Designing a minibinder against a tick YqaJ domain protein

An arginine stood on a loop just beyond an exposed β-strand, offering a partner both a positive charge and backbone hydrogen bonds. Nearby lay helices rich in leucine and phenylalanine. This was the site on the target, a YqaJ viral recombinase domain-containing protein from Ixodidae.

Target sequence: MNRGLLCEPEARKAFQDKKDSHVELEVTETGLFLSRHHTFLGASPDGLVKCKCCAPRLLEIKVPLKIQDFAKRQLRVGELKKSSGYYTQVQVQMGVTGVNTCMLFRYSKEECRQISVPFDQSFFKEFIERCKFLFQLLASLHFH

Starting binder, 64 residues: MNYIYIDLTEEQKKELDKIKEEIKEKFEKMGIKLDGILEAFLDSVKYFIAIEKFGLEEQVKDFL

Predicted structure:
């Protein structure tokens, strides 16, 4: 079932339609960001969230079949696990764009949940060093 | 200004995904396990490869 791909626009609209405490909340789609400091890094967040009351935030949308299954696998005490591939994904997005918060928005037909994930600078620095080693390993494995 | 923004076509995005999968297959044949860090590395490398594949060198000249 391709509901995840078909539901991203619906999920983005649902996030924007939450007309609670935010003043003039807007969500825009983004393209590709390439890092100035680490030119081998790129990211493509699902959106950029702006309002008059808060600093800009990234938006990353997940459309799990069941939100409780996502929580069991990816969360610990309501927080995104650092061992989750989604944690790495949003940290890279924040490190590349310089935006310090990412909203992880989980959407289904019956409910939605969101988590604010702050930028973890030490995690991102360690990721960068791991990428350098992986790139060197790739280069050392020549076969022509 | 931590980044350069590049707007890719849908065709270019699809081509990059194919390149990522090709590199992933090579890593798997070498016995390297796919995890979250390796997956993020593969995503990042495909964007770096886009510079040459799509002739973007002038757009990123100041980074190189």
């Amino acid at each position: 079932m391709n509901r995840g791909l078909l539901c991203e626009p619906e999920a983005r609209k649902a996030f924007q339609d939450k007309k609670d405490s935010h003043v003039e909340l807007e969500v825009t789609e983004t393209g590709l960001f390439l890092s100035r400091h680490h030119t081998f890094l790129g990211a493509s967040p699902d959106g950029l969230v702006k309002c008059k009351c808060c600093a800009p935030r990234l938006l990353e949308i997940k459309v799990p079949l069941k939100i409780q299954d996502f929580a069991k696998r990816q969360l610990r005490v309501g927080e995104l696990k650092k061992s989750s591939g989604y944690y790495t994904q949003v940290q890279v997005q924040m490190g590349v764009t310089g935006v310090n918060t990412c909203m992880l928005f989980r959407y289904s037909k019956e409910e939605c949940r969101q988590i604010s994930v702050p930028f973890d600078q030490s995690f991102f620095k360690e990721f960068i060093e791991r990428c350098k080693f992986l790139f060197q390993l790739l280069a050392s494995l020549h076969f022509h | 200004m931590n980044y350069i923004y590049i707007d890719l076509t849908e065709e270019q995005k699809k081509e990059l995904d194919k390149i990522k999968e090709e590199i992933k297959e090579k890593f798997e044949k070498m016995g390297i396990k796919l995890d979250g860090i390796l997956e993020a590395f593969l995503d990042s490398v495909k964007y770096f490869i886009a510079i040459e594949k799509f002739g973007l060198e002038e757009q990123v000249k100041d980074f190189l």

All structures and binding effects were computed, and none was tested by experiment. Each round mutated the parent sequence, the best binder so far, whose first version laid a strand along target Gly31 to Arg36 and two helices across the neighboring surface.

Round 1 made V45I and F48Y in the binder's second helix, where Val45 grazed target Phe40 and Phe48 lay against Thr39 and Phe40. Predicted binding was unchanged. Ile45 reached target Leu138 and Tyr48 kept the old partners, but binder Ser44 lost a contact, perhaps offsetting any gain.

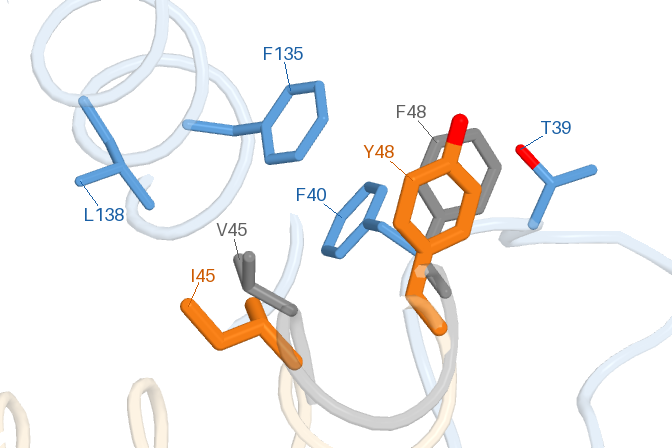
F48Y and V45I with target Thr39, Phe40, Phe135 and Leu138, with old side chains gray, new ones orange and target residues blue. Each close-up shows one of several predicted models, with close polar atoms joined by dashes; the description keeps to bonds found in a majority of the models.

Round 2 paired F48Y with F41Y, altering a ring set against target Cys131, Leu134 and Phe135. Computed binding held steady. Tyr41 shifted toward target Phe135 and Leu138, and Tyr48 hydrogen-bonded to the Phe40 backbone, suggesting room for both hydroxyls.

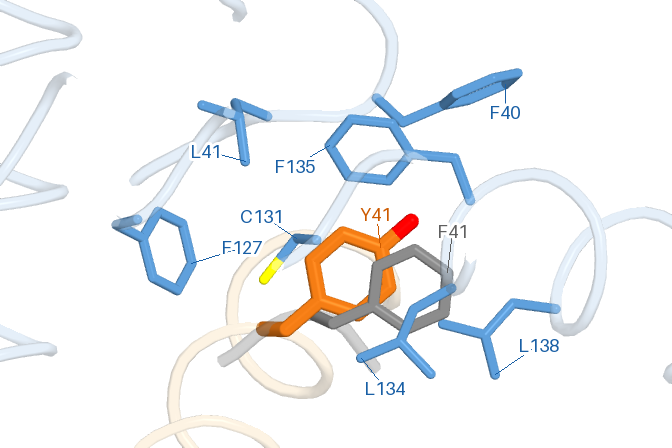
F41Y with target Cys131, Leu134, Phe135 and Leu138.

Round 3 combined N2W, F48L and F63Y. Binder Asn2 shared a backbone hydrogen bond with target Arg36, which Phe63 also touched, while Phe48 covered Thr39 and Phe40. The prediction stayed level, although Trp2 added target His37, Leu48 added Phe135, and Tyr63 bonded to the Ser35 and Thr39 backbones. The contacts left this unexplained.

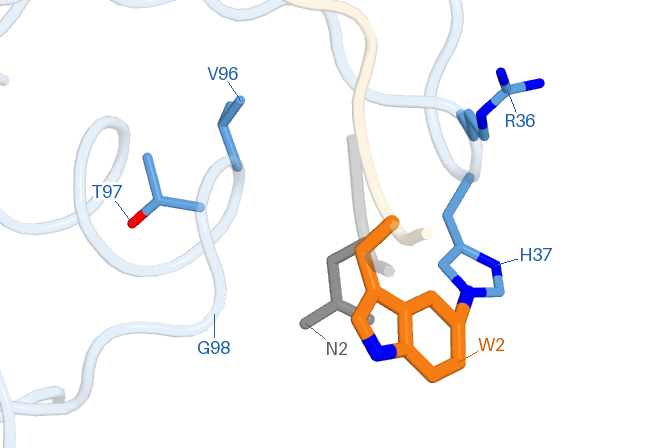
N2W with target Arg36 and His37.

In round 4, M30Y and A40Y enlarged residues touching target Leu141 and target Thr88 and Phe127, respectively. The variant came out even in the prediction. Tyr30 added target Leu137 and Tyr40 lay along Gly85, Thr88 and Gln89, so both sites apparently had spare room.

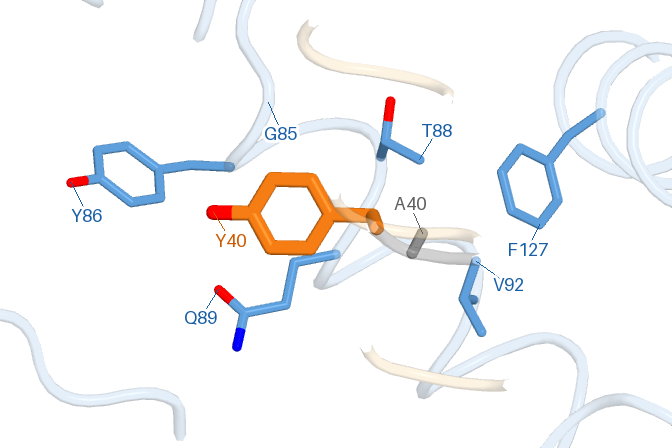
A40Y with target Gly85, Thr88, Gln89 and Phe127.

Round 5 tried L8Q, A40P and V60I. Binder Leu8 rested on target Leu32, Ala40 on Thr88 and Phe127, and Val60 only brushed Leu34. Predicted binding did not move. Gln8 met target Gly31 and Leu32, Pro40 met Thr88 and Gln89, and Ile60 remained marginal. Proline can disrupt helices but seemed tolerated here.

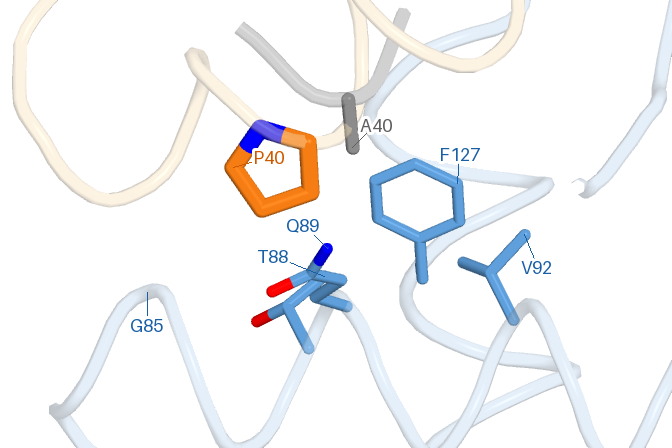
A40P with target Thr88, Gln89 and Phe127.

Round 6 brought I4Y, at a backbone pairing with target Leu34, and F41L, at the ring touching target Cys131, Leu134 and Phe135. Computed binding was similar. Tyr4 kept the pairing and added side-chain contact, while Leu41 gave up target Phe135. An aliphatic group evidently could serve at position 41.

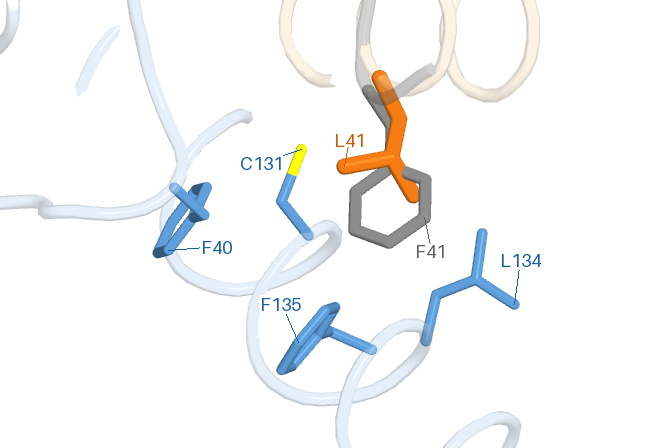
F41L with target Cys131, Leu134 and Phe135.

Round 7 made S44D, F48R and F63Y, whose old residues touched target Leu41, Thr39 with Phe40, and Arg36, respectively. Predicted binding was again unchanged. Asp44 and Arg48 both settled on target Phe40, and Tyr63 scarcely reached Arg36 and Thr39, so its earlier hydrogen bonds looked undependable.

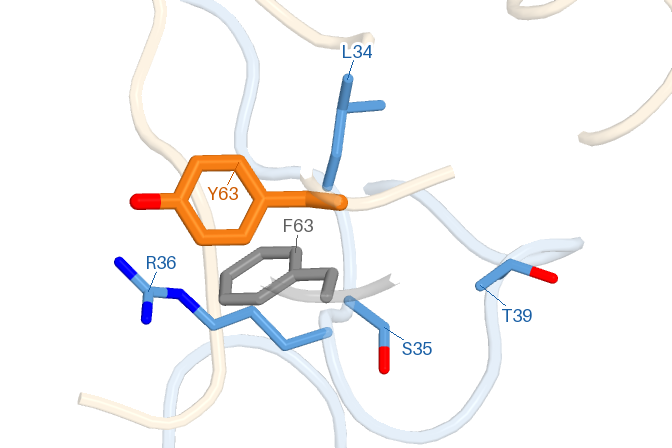
F63Y with target Leu34, Ser35, Arg36 and Thr39.

Round 8 introduced N2D, at the backbone bond to target Arg36, and I32V, in a loop resting on target Leu137. The variant came out ahead in the prediction and became the parent sequence. Asp2 kept that bond and added one to target His37, Val32 drew back, and binder Lys26 gained target Leu141. An acid plausibly suited the neighboring arginine and histidine, though neither mutation was tested alone.

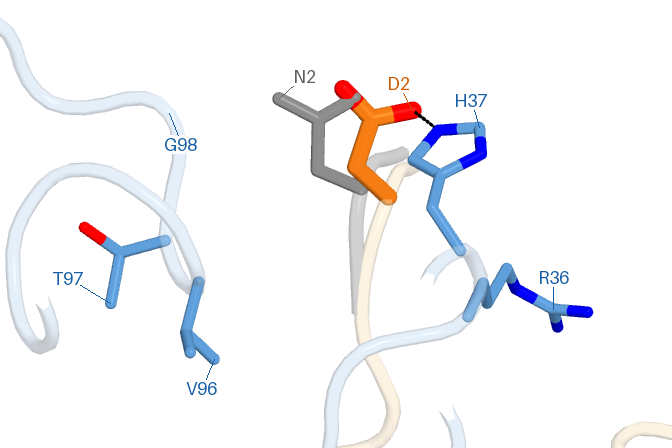
N2D with target Arg36 and His37.

Round 9 applied D2N, V45A, F48Y and I49E. Binder Asp2 held target Arg36 and His37, Val45 touched Leu138, Phe48 spanned Leu34 and Thr39 to Leu41, and Ile49 had no lasting partner. Computed binding stayed level. Asn2 lost target His37 and Ala45 receded, while Tyr48 bonded to the Ser35 backbone and Glu49 to His142. Either these changes balanced, or the His37 bond mattered little.

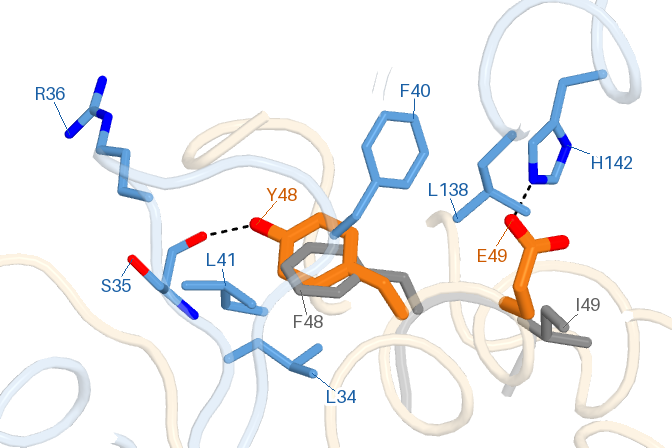
F48Y and I49E with target Ser35, Phe40, Leu138 and His142.

Round 10 tested L38Y, Y47W and E52K. Binder Leu38 touched target Leu134, Tyr47 covered Leu32 and Gly42 to Ser44, and Glu52 made no regular contact. The result was an equivalent predicted binder. Tyr38 retained target Leu134, Trp47 moved onto Leu32, Leu34 and Phe40, and Lys52 stayed free, apparently an even exchange.

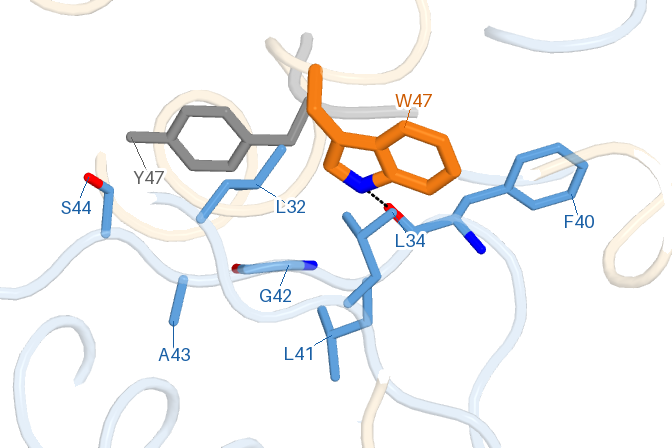
Y47W with target Leu32, Leu34, Phe40 and Gly42.

Round 11 combined D2E, V32N and F48S. Binder Asp2 bonded to target Arg36 and His37, Val32 skimmed Leu134 and Leu137, and Phe48 lay across Leu34 and the Phe40 loop. Predicted binding was reduced, and the complex could not be modeled reliably. Swapping two hydrophobic residues for small polar ones might have been responsible, but no trustworthy contacts supported this.

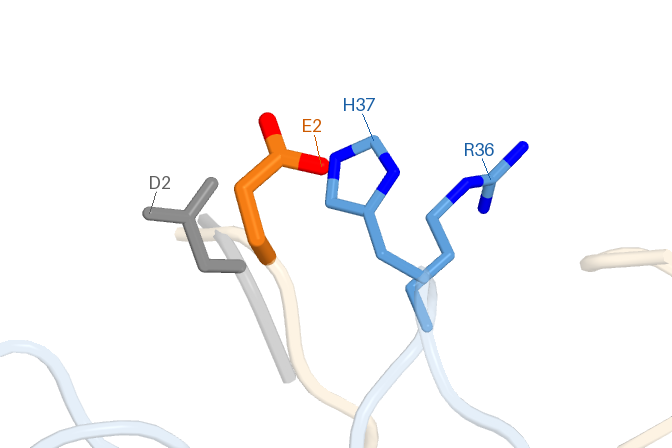
D2E with target Arg36 and His37.

Round 12 made I4W, F27I, V45L and Y47E. Binder Ile4 paired with target Leu34, and Phe27, in the first helix, touched Leu134, Leu137, Leu138 and Leu141. Binder Val45 met target Leu138, and Tyr47 covered Leu32 and Gly42 to Ser44. Computed binding went down. Trp4, Leu45 and Glu47 all found partners, but Ile27 lost the whole leucine patch, and binder Asp2 and Phe63 also shed contacts. Removing the broad ring at 27 was a likely cause, though not an isolated one.

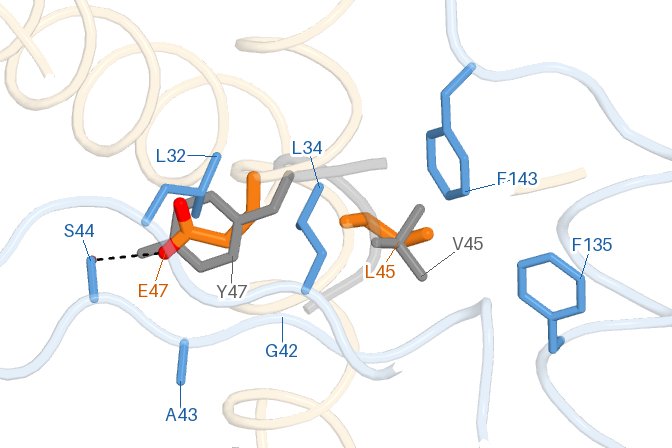
Y47E and V45L with target Leu32, Gly42, Ser44 and Phe135.

Round 13 tried Y3D, L38F and S44A. Binder Tyr3 lay on target Phe33 and Thr97, Leu38 on Leu134, and Ser44 touched Leu41 and bonded to the Gly42 backbone. This was a poorer predicted binder. Phe38 kept its partner, but Ala44 lost the hydrogen bond, Asp3 lost target Thr97, and binder Asp2 released both Arg36 and His37. Replacing the tyrosine may have loosened the strand's end.

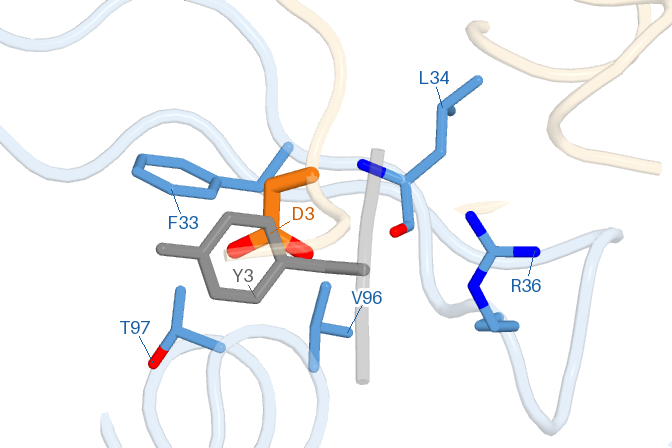
Y3D with target Phe33, Arg36 and Thr97.

Round 14 joined I4V, at the pairing with target Leu34, to I37E, at a second-helix residue touching target Phe127 and Arg130. Predicted binding was unchanged. Val4 kept the pairing and Glu37 formed a salt bridge with target Arg130, whose benefit may have been canceled by the cost of stripping water from the charges.

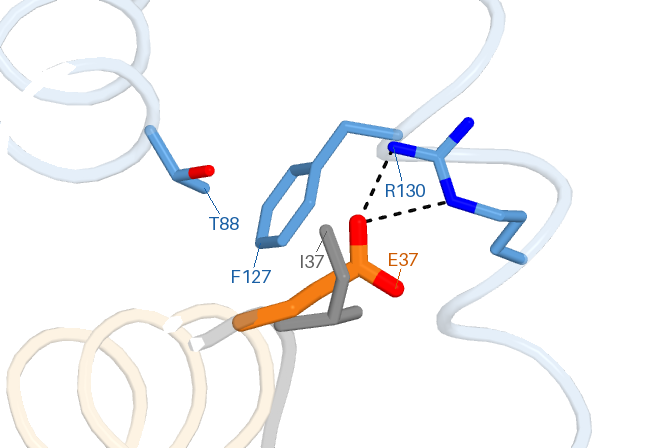
I37E with target Thr88, Phe127 and Arg130.

Round 15 used I6W, L8M and K26W. Binder Ile6 paired with target Leu32, Leu8 leaned on that same residue, and Lys26 touched Leu141. The variant came out behind in the prediction. All these contacts survived and Trp6 added side-chain contact with target Leu32 and Leu34, leaving no clear explanation.

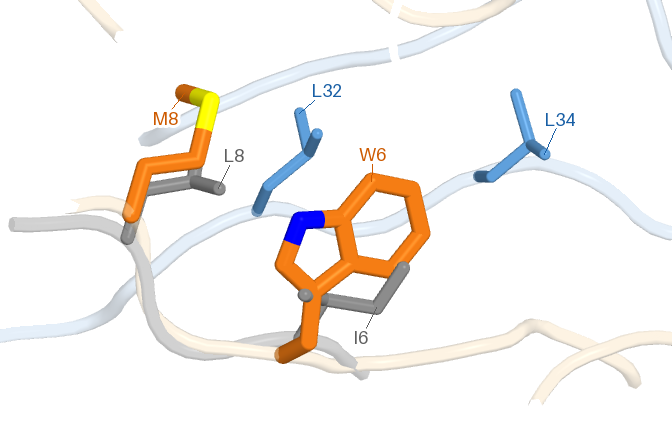
I6W and L8M with target Leu32 and Leu34.

In round 16, M30K replaced a residue touching target Leu137, and Y47S removed the ring over target Leu32 and Gly42 to Ser44. Computed binding held. Lys30 lost contact and Ser47 only grazed the surface, suggesting that neither old side chain was essential.

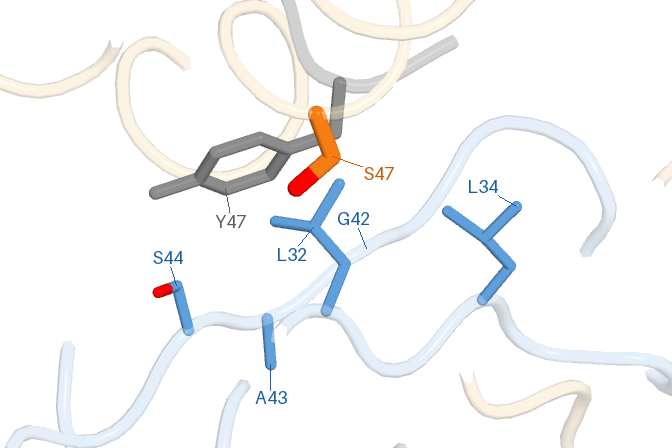
Y47S with target Leu32, Leu34, Gly42 and Ala43.

Round 17 combined I4V, I37E, I49V and F63I. Binder Ile4 paired with target Leu34, Ile37 touched Phe127 and Arg130, Ile49 lacked a partner, and Phe63 rested on Arg36. Predicted binding was greatly improved, making this the parent sequence. Val4 reached target Arg36, Glu37 bridged to Arg130, Val49 met Phe143, and Ile63 touched Leu34 and Arg36. Binder Tyr3 also gained a backbone bond to target Arg36. Since I4V with I37E had been neutral, the gain probably required I49V, F63I or both, perhaps through a closer fit around Arg36.

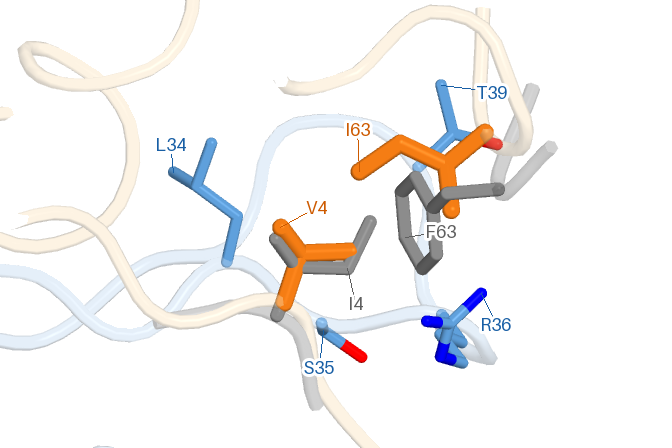
I4V and F63I with target Leu34, Ser35, Arg36 and Thr39.

Round 18 made V45A, Y47S and F48Y. Binder Val45 touched target Phe40, Phe135 and Leu138, Tyr47 covered Leu32 and Gly42 to Ser44, and Phe48 lay on Phe40. Computed binding went up, and all three were retained. Ala45 receded, Ser47 touched only target Leu32, and Tyr48 kept Phe40, while binder Ala40 and Asp43 gained target Gln89. Smaller side chains may have let the helix resettle. Each mutation had appeared in neutral rounds, so context seemed to matter.

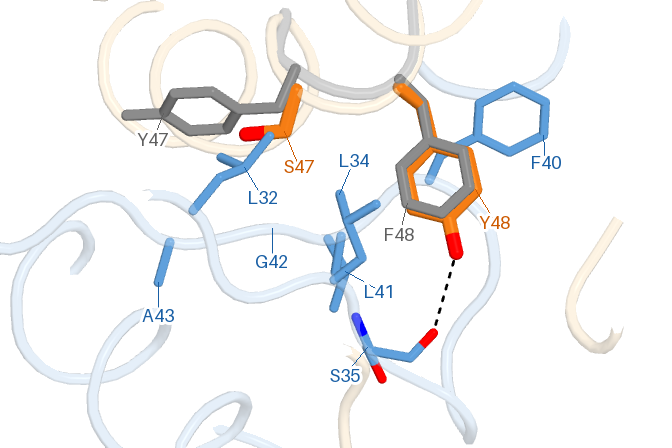
Y47S and F48Y with target Leu32, Leu34, Phe40 and Gly42.

That variant was the best overall, a far better predicted binder than the start, with a confidently modeled interface. It carried N2D, I4V, I32V, I37E, V45A, Y47S, F48Y, I49V and F63I.

Final binder: MDYVYIDLTEEQKKELDKIKEEIKEKFEKMGVKLDGELEAFLDSAKSYVAIEKFGLEEQVKDIL

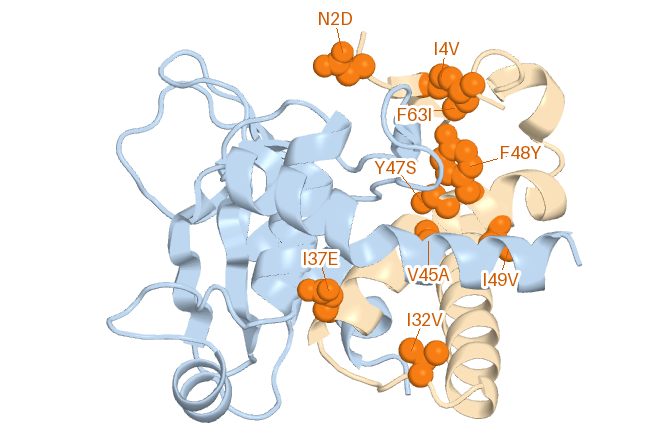
The final complex, with the target pale blue, the binder pale orange and side chains that differ from the start as orange spheres.

The predictions favored a binder strand at positions 2 to 6, paired through its backbone with target Leu32, Leu34 and Arg36, with tyrosines at 3 and 5 over Phe33. They favored hydrophobic cover for the target helix from Cys131 to Leu141, supplied by binder Phe27, Leu38 and a large residue at 41. Acids at 2 and 37 complemented target His37 and Arg130, although neither was shown to help alone. Compact side chains at 4, 45, 47, 49 and 63 worked in combination, beside a large residue at 48 against target Phe40.

The changes to avoid, each implicated only alongside others, were losing the rings at 3 or 27, placing small polar residues at both 32 and 48, and putting tryptophans at 6 and 26. Extra bulk or extra contacts alone did not reliably improve predicted binding.